# Side-chain changes in a nanobody against a Tsi6 domain protein

A tyrosine on a helix, with charged residues on one side and a largely nonpolar patch on the other, marked the site on the target, a Tsi6 domain-containing protein from Bacteroidota. Nothing here was measured: structures and outcomes alike were computed.

Target sequence: MYTDLEDNLTKKYYHEIVGKALLQAKEEYERSPDTPMNISFYNQLLDIKKTVIDHNEVYTKDEAYKKYPMAVMITRNFVAEEANIDYANMLKDIVWGISLYPTMIEE

Starting nanobody: QLQLVESGGGLVQAGGSLRLSCTASGSVYFAGWFRQGPGKEREFVAVILGDESITYYVDSVKGRFTISRDNAKNTLYLQMNSLKSEDTAVYYCAAAGTDRFRFGYWGKGTRVTVSS

The two are predicted to dock like this:
């Protein structure tokens, strides 16, 4: 059961949900590599980990939503969203958290 | 607690135009339009983010529909031009009360019927 990032707004938890989302995105891409959404989500998550977490790059809220359309993409595909609501909410929270990450407490 | 009220739906001939309005009872950060056609699942139509600088549309309405907002009036608009029969649907206004991209507040919808 997924706990919303808003309810545990820490760098430790942000790293945890990015890691979980990467595992699921990789599995879905490997299962269905021809689905454009699957490769797009995997690549966006890899880039978020690299830029935000690993390199501490700072993004405004608008910059994050523009660079990483993942939240819009899952909302556009409501069938995929309903199939795994916890994963969909996790993806949305990961994008939402980008602009907040520099100010999150560690734990 | 946040309430959304749509208006502007009606019957229109193909090729015509309609403008939908959605008035919110308070400030919203993300707002958008969804629609549900006869016998279909609800689908995304358009969303406007931030200070109106970022908009997204479903491909089928791109170039024909324009989303906009008037923050002073807490009102969201959808200008629908070059209407087609496949645009027939109940149109729903949706909003997020925070800067999270989660639409937790929904209007009751306004019906748009496009006749051939």

Residues are numbered sequentially along each chain, without an antibody numbering scheme, which makes that tyrosine Y65. Each mutation was made in the working design, the best sequence up to that point, and compared with it.

## Trial 1: F30I

Binder F30, in the first binding loop (CDR1), rested against target Y65. With isoleucine there, the design came out far ahead in the prediction, and F30I was kept. I30 only grazed Y65, but neighboring binder Y29 now lay against that ring and hydrogen-bonded to the backbone of target D62. The smaller side chain may have let its neighbor settle.

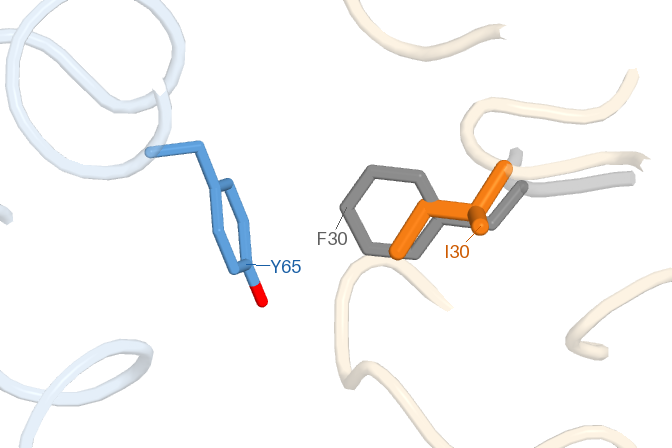
F30I beside target Y65, with the old side chain gray, the new one orange and target residues blue. Only one of the repeated predictions is pictured each time, with dashes for its possible hydrogen bonds; the discussion ignores those that don't recur across predictions.

## Trial 2: I54K

I54K put a lysine in CDR2, where isoleucine had touched target D62. The variant fell far behind in the prediction. It could not be placed reliably on the target, so the cause was uncertain, though a nearby acid was evidently not enough to favor a positive charge.

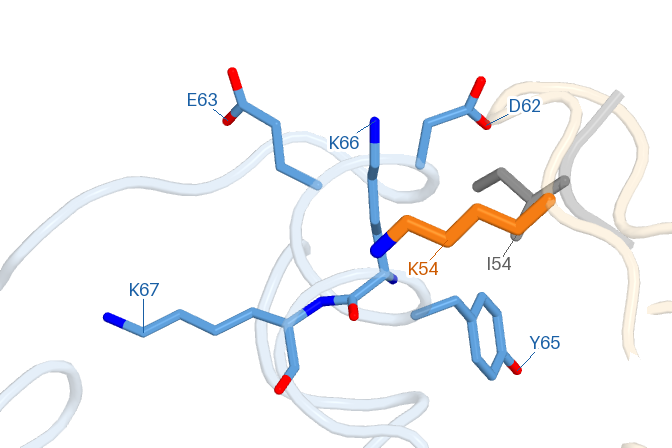
I54K laid onto the working design's pose, near target D62, Y65 and K66.

## Trial 3: D99Y

Tyrosine replaced binder D99, a CDR3 residue that formed a salt bridge with target K61 and a hydrogen bond with W96. The prediction put this design far behind. The ring lay against target K61, W96 and L100, but the added packing apparently could not repay the loss of those polar bonds.

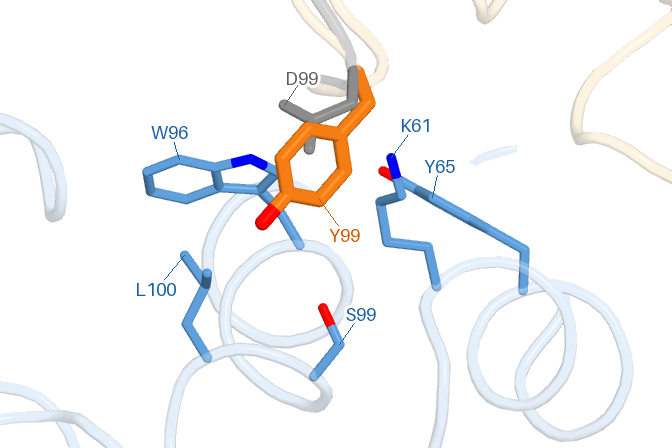
D99Y among target K61, Y65, W96 and L100.

## Trial 4: G50N

G50N added a side chain to a CDR2 glycine that only brushed target D62. It came out far behind the working design. N50 found no lasting partner, and the backbone of binder D51 lost its hydrogen bond to D62. The loop may have needed a shape that glycine adopts most easily.

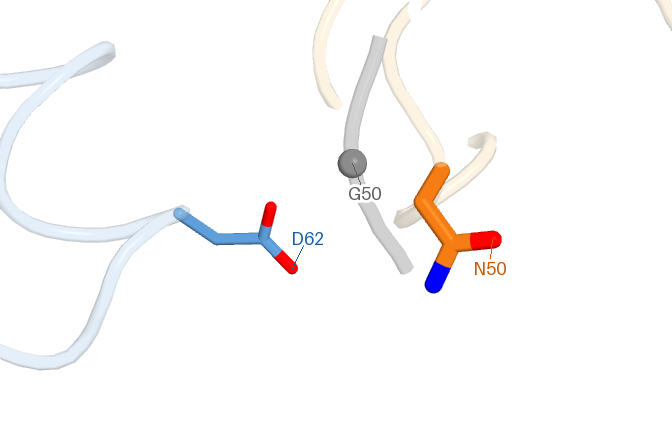
G50N next to target D62.

## Trial 5: R100Y

Binder R100, in CDR3, paired with target acids D4 and E6 and leaned on W96. Changing it to tyrosine left the design far behind in the prediction. No dependable bound structure emerged; removal of the positive charge was a plausible cause.

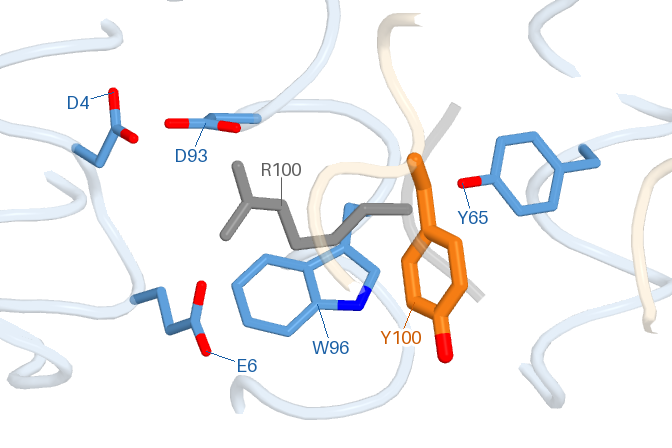
R100Y superimposed on the working design's pose, with target D4, E6 and W96.

## Trial 6: L49N

Binder L49, which lay against target Y65 from CDR2, became asparagine. This variant trailed far behind, and its position on the target was uncertain. Asparagine is close to leucine in size but polar, so it probably made a poor partner for the aromatic ring.

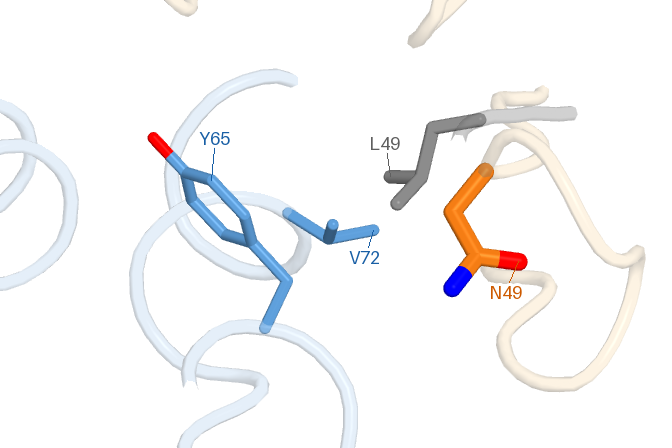
L49N with target Y65 and V72.

## Trial 7: R100S

R100S put a short serine in place of the arginine that reached target D4, E6 and W96. The design finished far behind in the prediction, without a trustworthy binding arrangement. A small residue had fared like the bulky tyrosine, suggesting that lost charge mattered more than size.

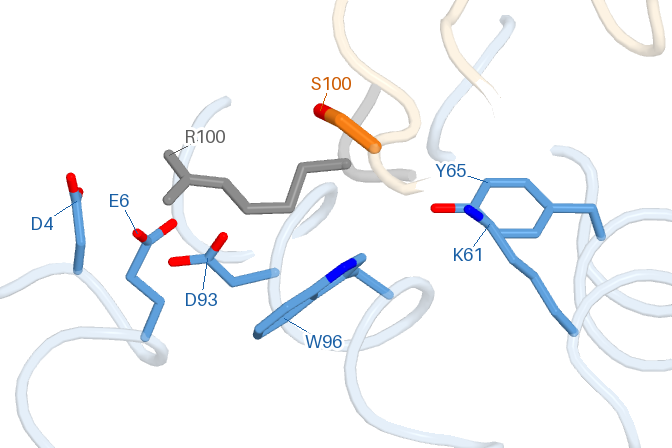
R100S near target D4, E6 and W96.

## Trial 8: G97P

Proline replaced binder G97, a CDR3 residue with no consistent target contact. G97P came out ahead in the prediction and joined F30I in the working design. Proline also stayed clear of the target, but the backbone of binder F101 switched its hydrogen bond from target K92 to Y65. Binder E41 reached target F78, while binder F103 left target T75. Proline restricts the backbone and may have steadied a useful loop shape.

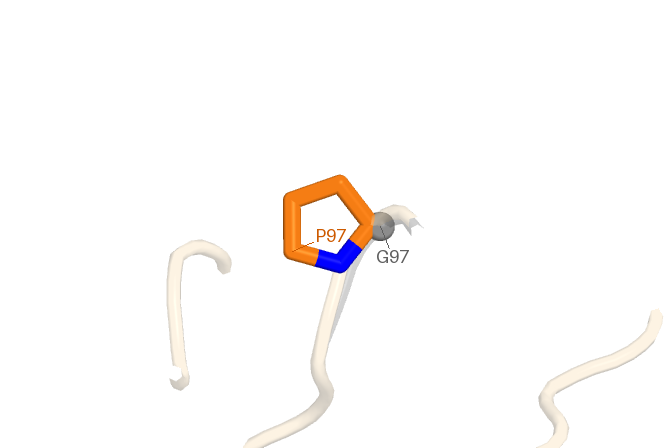
G97P, with no target residue close enough to be drawn.

## Trial 9: V28S

V28S altered a CDR1 valine that had no lasting contact with the target. The prediction placed it far behind. Serine had none either, and contacts elsewhere were both gained and lost, leaving no clear explanation. Valine may have supported the loop from within the nanobody.

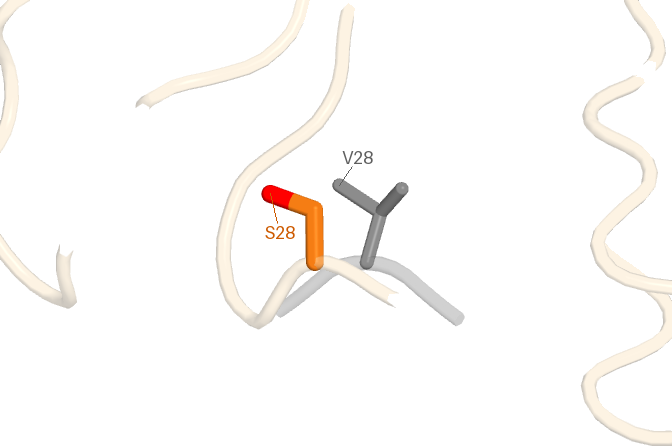
V28S, with no target residue near enough to appear.

## Trial 10: R100P

Binder R100, salt-bridged to target D4 and E6, was changed to proline. The result lagged far behind the working design. P100 still touched target W96, but the salt bridges vanished, as did the hydrogen bond from binder D99 to W96. Like tyrosine and serine, proline pointed to a need for positive charge here.

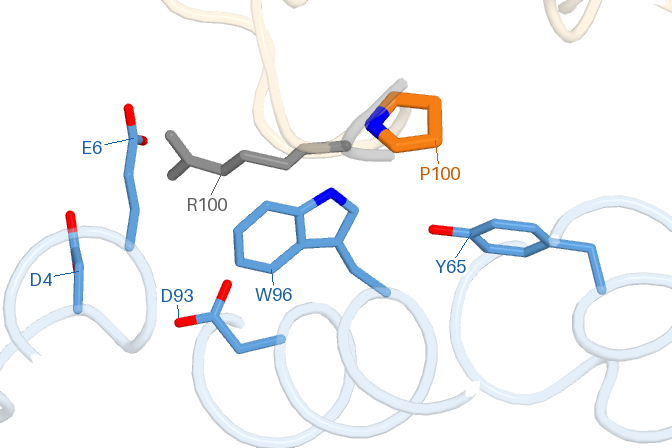
R100P facing target D4, E6 and W96.

## Trial 11: F101I

In CDR3, binder F101 spread its ring over target Y65, A71, V72 and T75. Isoleucine in its place came out far behind in the prediction. It kept most of those contacts and touched target K92, but no longer reached T75. The patch seemed to suit a broad, flat ring better than a branched chain.

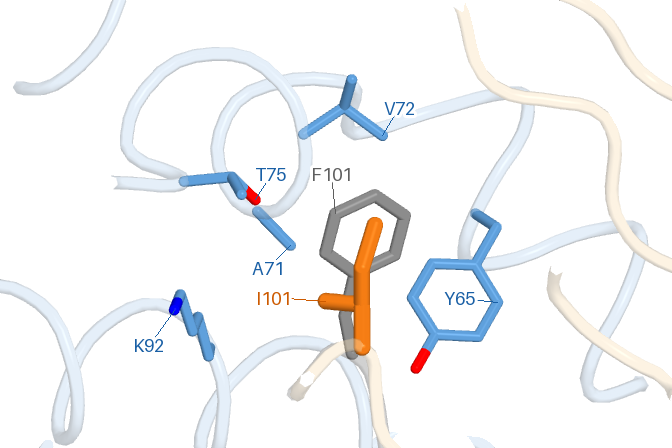
F101I against target Y65, A71, V72, T75 and K92.

## Trial 12: I54H

Histidine replaced binder I54, which in the working design touched both target D62 and K66. This mutation fell behind in the prediction. H54 retained only the K66 contact. Together with I54K, that suggested a preference for a nonpolar side chain against the carbon portions of these charged residues.

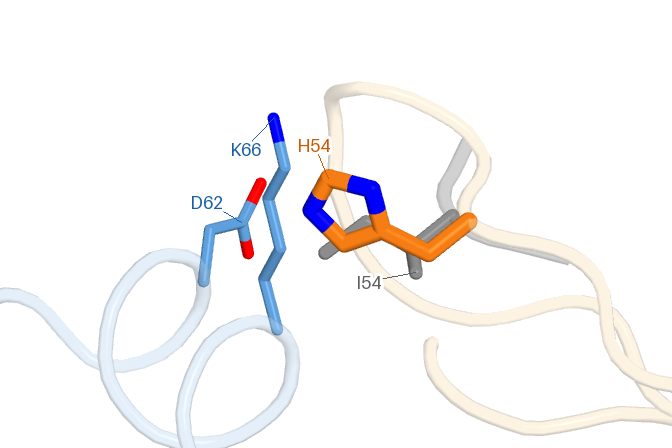
I54H beside target D62 and K66.

## Trial 13: D51S

Binder D51 hydrogen-bonded to target D62 through its backbone, bringing like charges close together. With serine there, the design came out about level, and the mutation was not kept. S51 preserved the backbone bond, removed the like charge and added a side-chain hydrogen bond to D62. The contacts did not explain why this brought no gain.

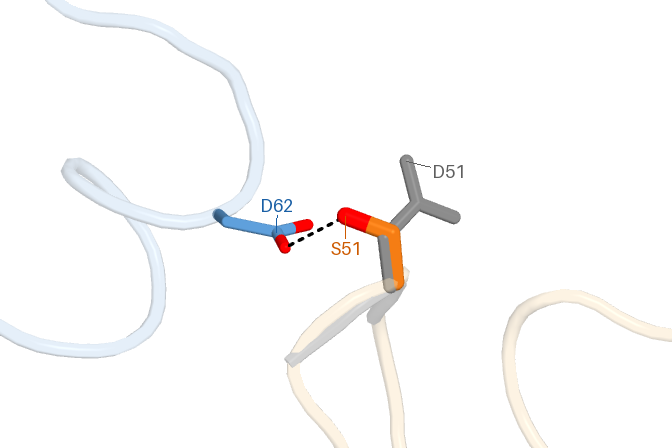
D51S alongside target D62.

## Trial 14: L49I

L49I exchanged the leucine against target Y65 for its isomer. The variant moved ahead in the prediction and became the working design. I49 still touched Y65, while binder F44 gained contact with target V72 and binder Y56 hydrogen-bonded to the backbone of target K66. Unlike asparagine, isoleucine kept the position nonpolar, and its different branching may have improved the surrounding fit.

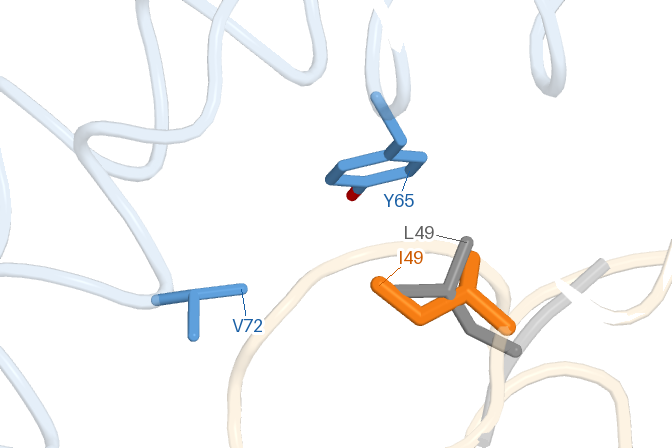
L49I near target Y65 and V72.

## Trial 15: D99Y

D99Y was tried in the updated working design, where aspartate still bonded to target K61 and W96. Again it came out far behind. Tyrosine touched both residues without replacing the salt bridge or side-chain hydrogen bond, reinforcing the inference that the carboxylate mattered.

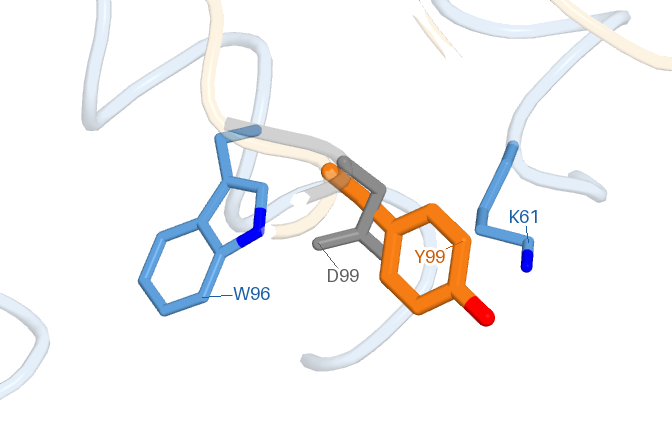
D99Y with target K61 and W96.

## Trial 16: G50R

Arginine replaced binder G50, which lay just within reach of target D62. The prediction left G50R behind the working design. R50 formed a salt bridge with D62, but binder Y29 and D51 each lost a hydrogen bond to that residue. As with asparagine, adding a side chain seemed to disturb the neighbors.

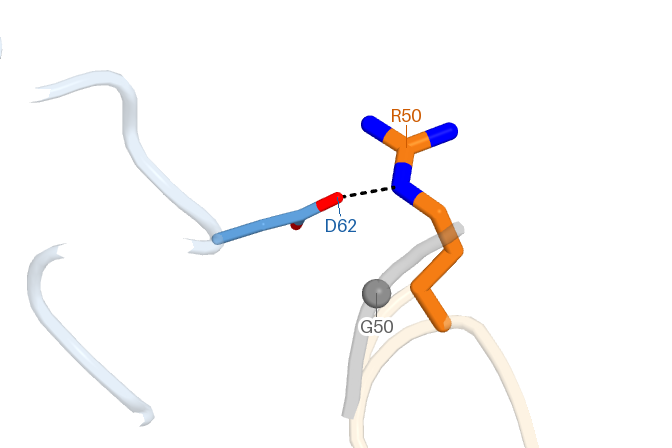
G50R beside target D62.

## Trial 17: Y56L

Binder Y56, just past CDR2, hydrogen-bonded to the backbone of target Y65 and K66 and rested on P69 and V72. Substituting leucine sent the design far behind in the prediction. L56 touched target V72 and R76 but had no hydroxyl for those bonds, a likely reason for the drop.

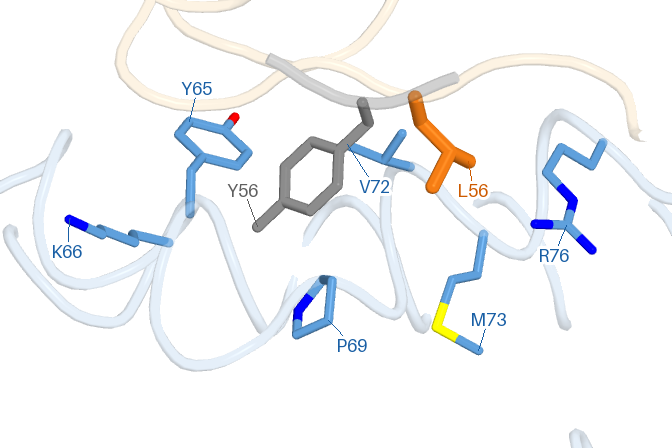
Y56L among target Y65, K66, P69, V72 and R76.

## What the predictions favored

The best design carried F30I, G97P and L49I. It came out far ahead of the start in the prediction, with a confidently modelled interface.

Final nanobody: QLQLVESGGGLVQAGGSLRLSCTASGSVYIAGWFRQGPGKEREFVAVIIGDESITYYVDSVKGRFTISRDNAKNTLYLQMNSLKSEDTAVYYCAAAPTDRFRFGYWGKGTRVTVSS

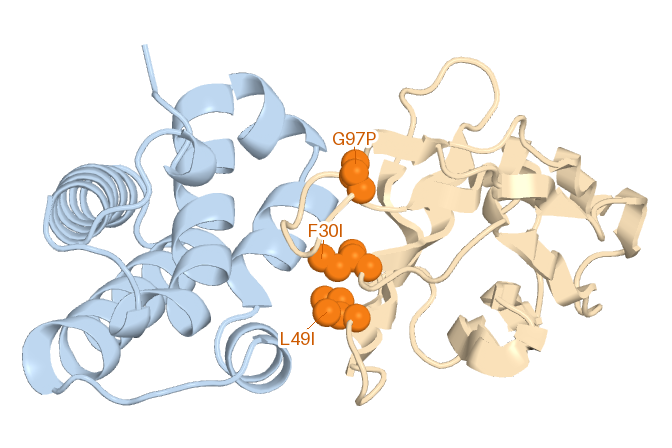
The final complex, with the target pale blue, the binder pale orange and side chains that differ from the start as orange spheres.

Around target Y65 and V72, the predictions favored nonpolar binder residues of particular shapes: isoleucine at 30 and 49, a phenylalanine ring at 101, and a tyrosine at 56 whose hydroxyl could reach the target backbone. Beside that patch they favored matched charges, with binder D99 facing target K61 and binder R100 facing target D4 and E6. Binder R102 also paired with target acids, but was never varied.

In supporting binder positions, the predictions preferred valine at 28, glycine at 50, isoleucine at 54 and proline at 97. They argued against removing the charges at 99 and 100, putting polar residues at 28, 49 or 54, and adding bulk at 50, even when it brought a new salt bridge.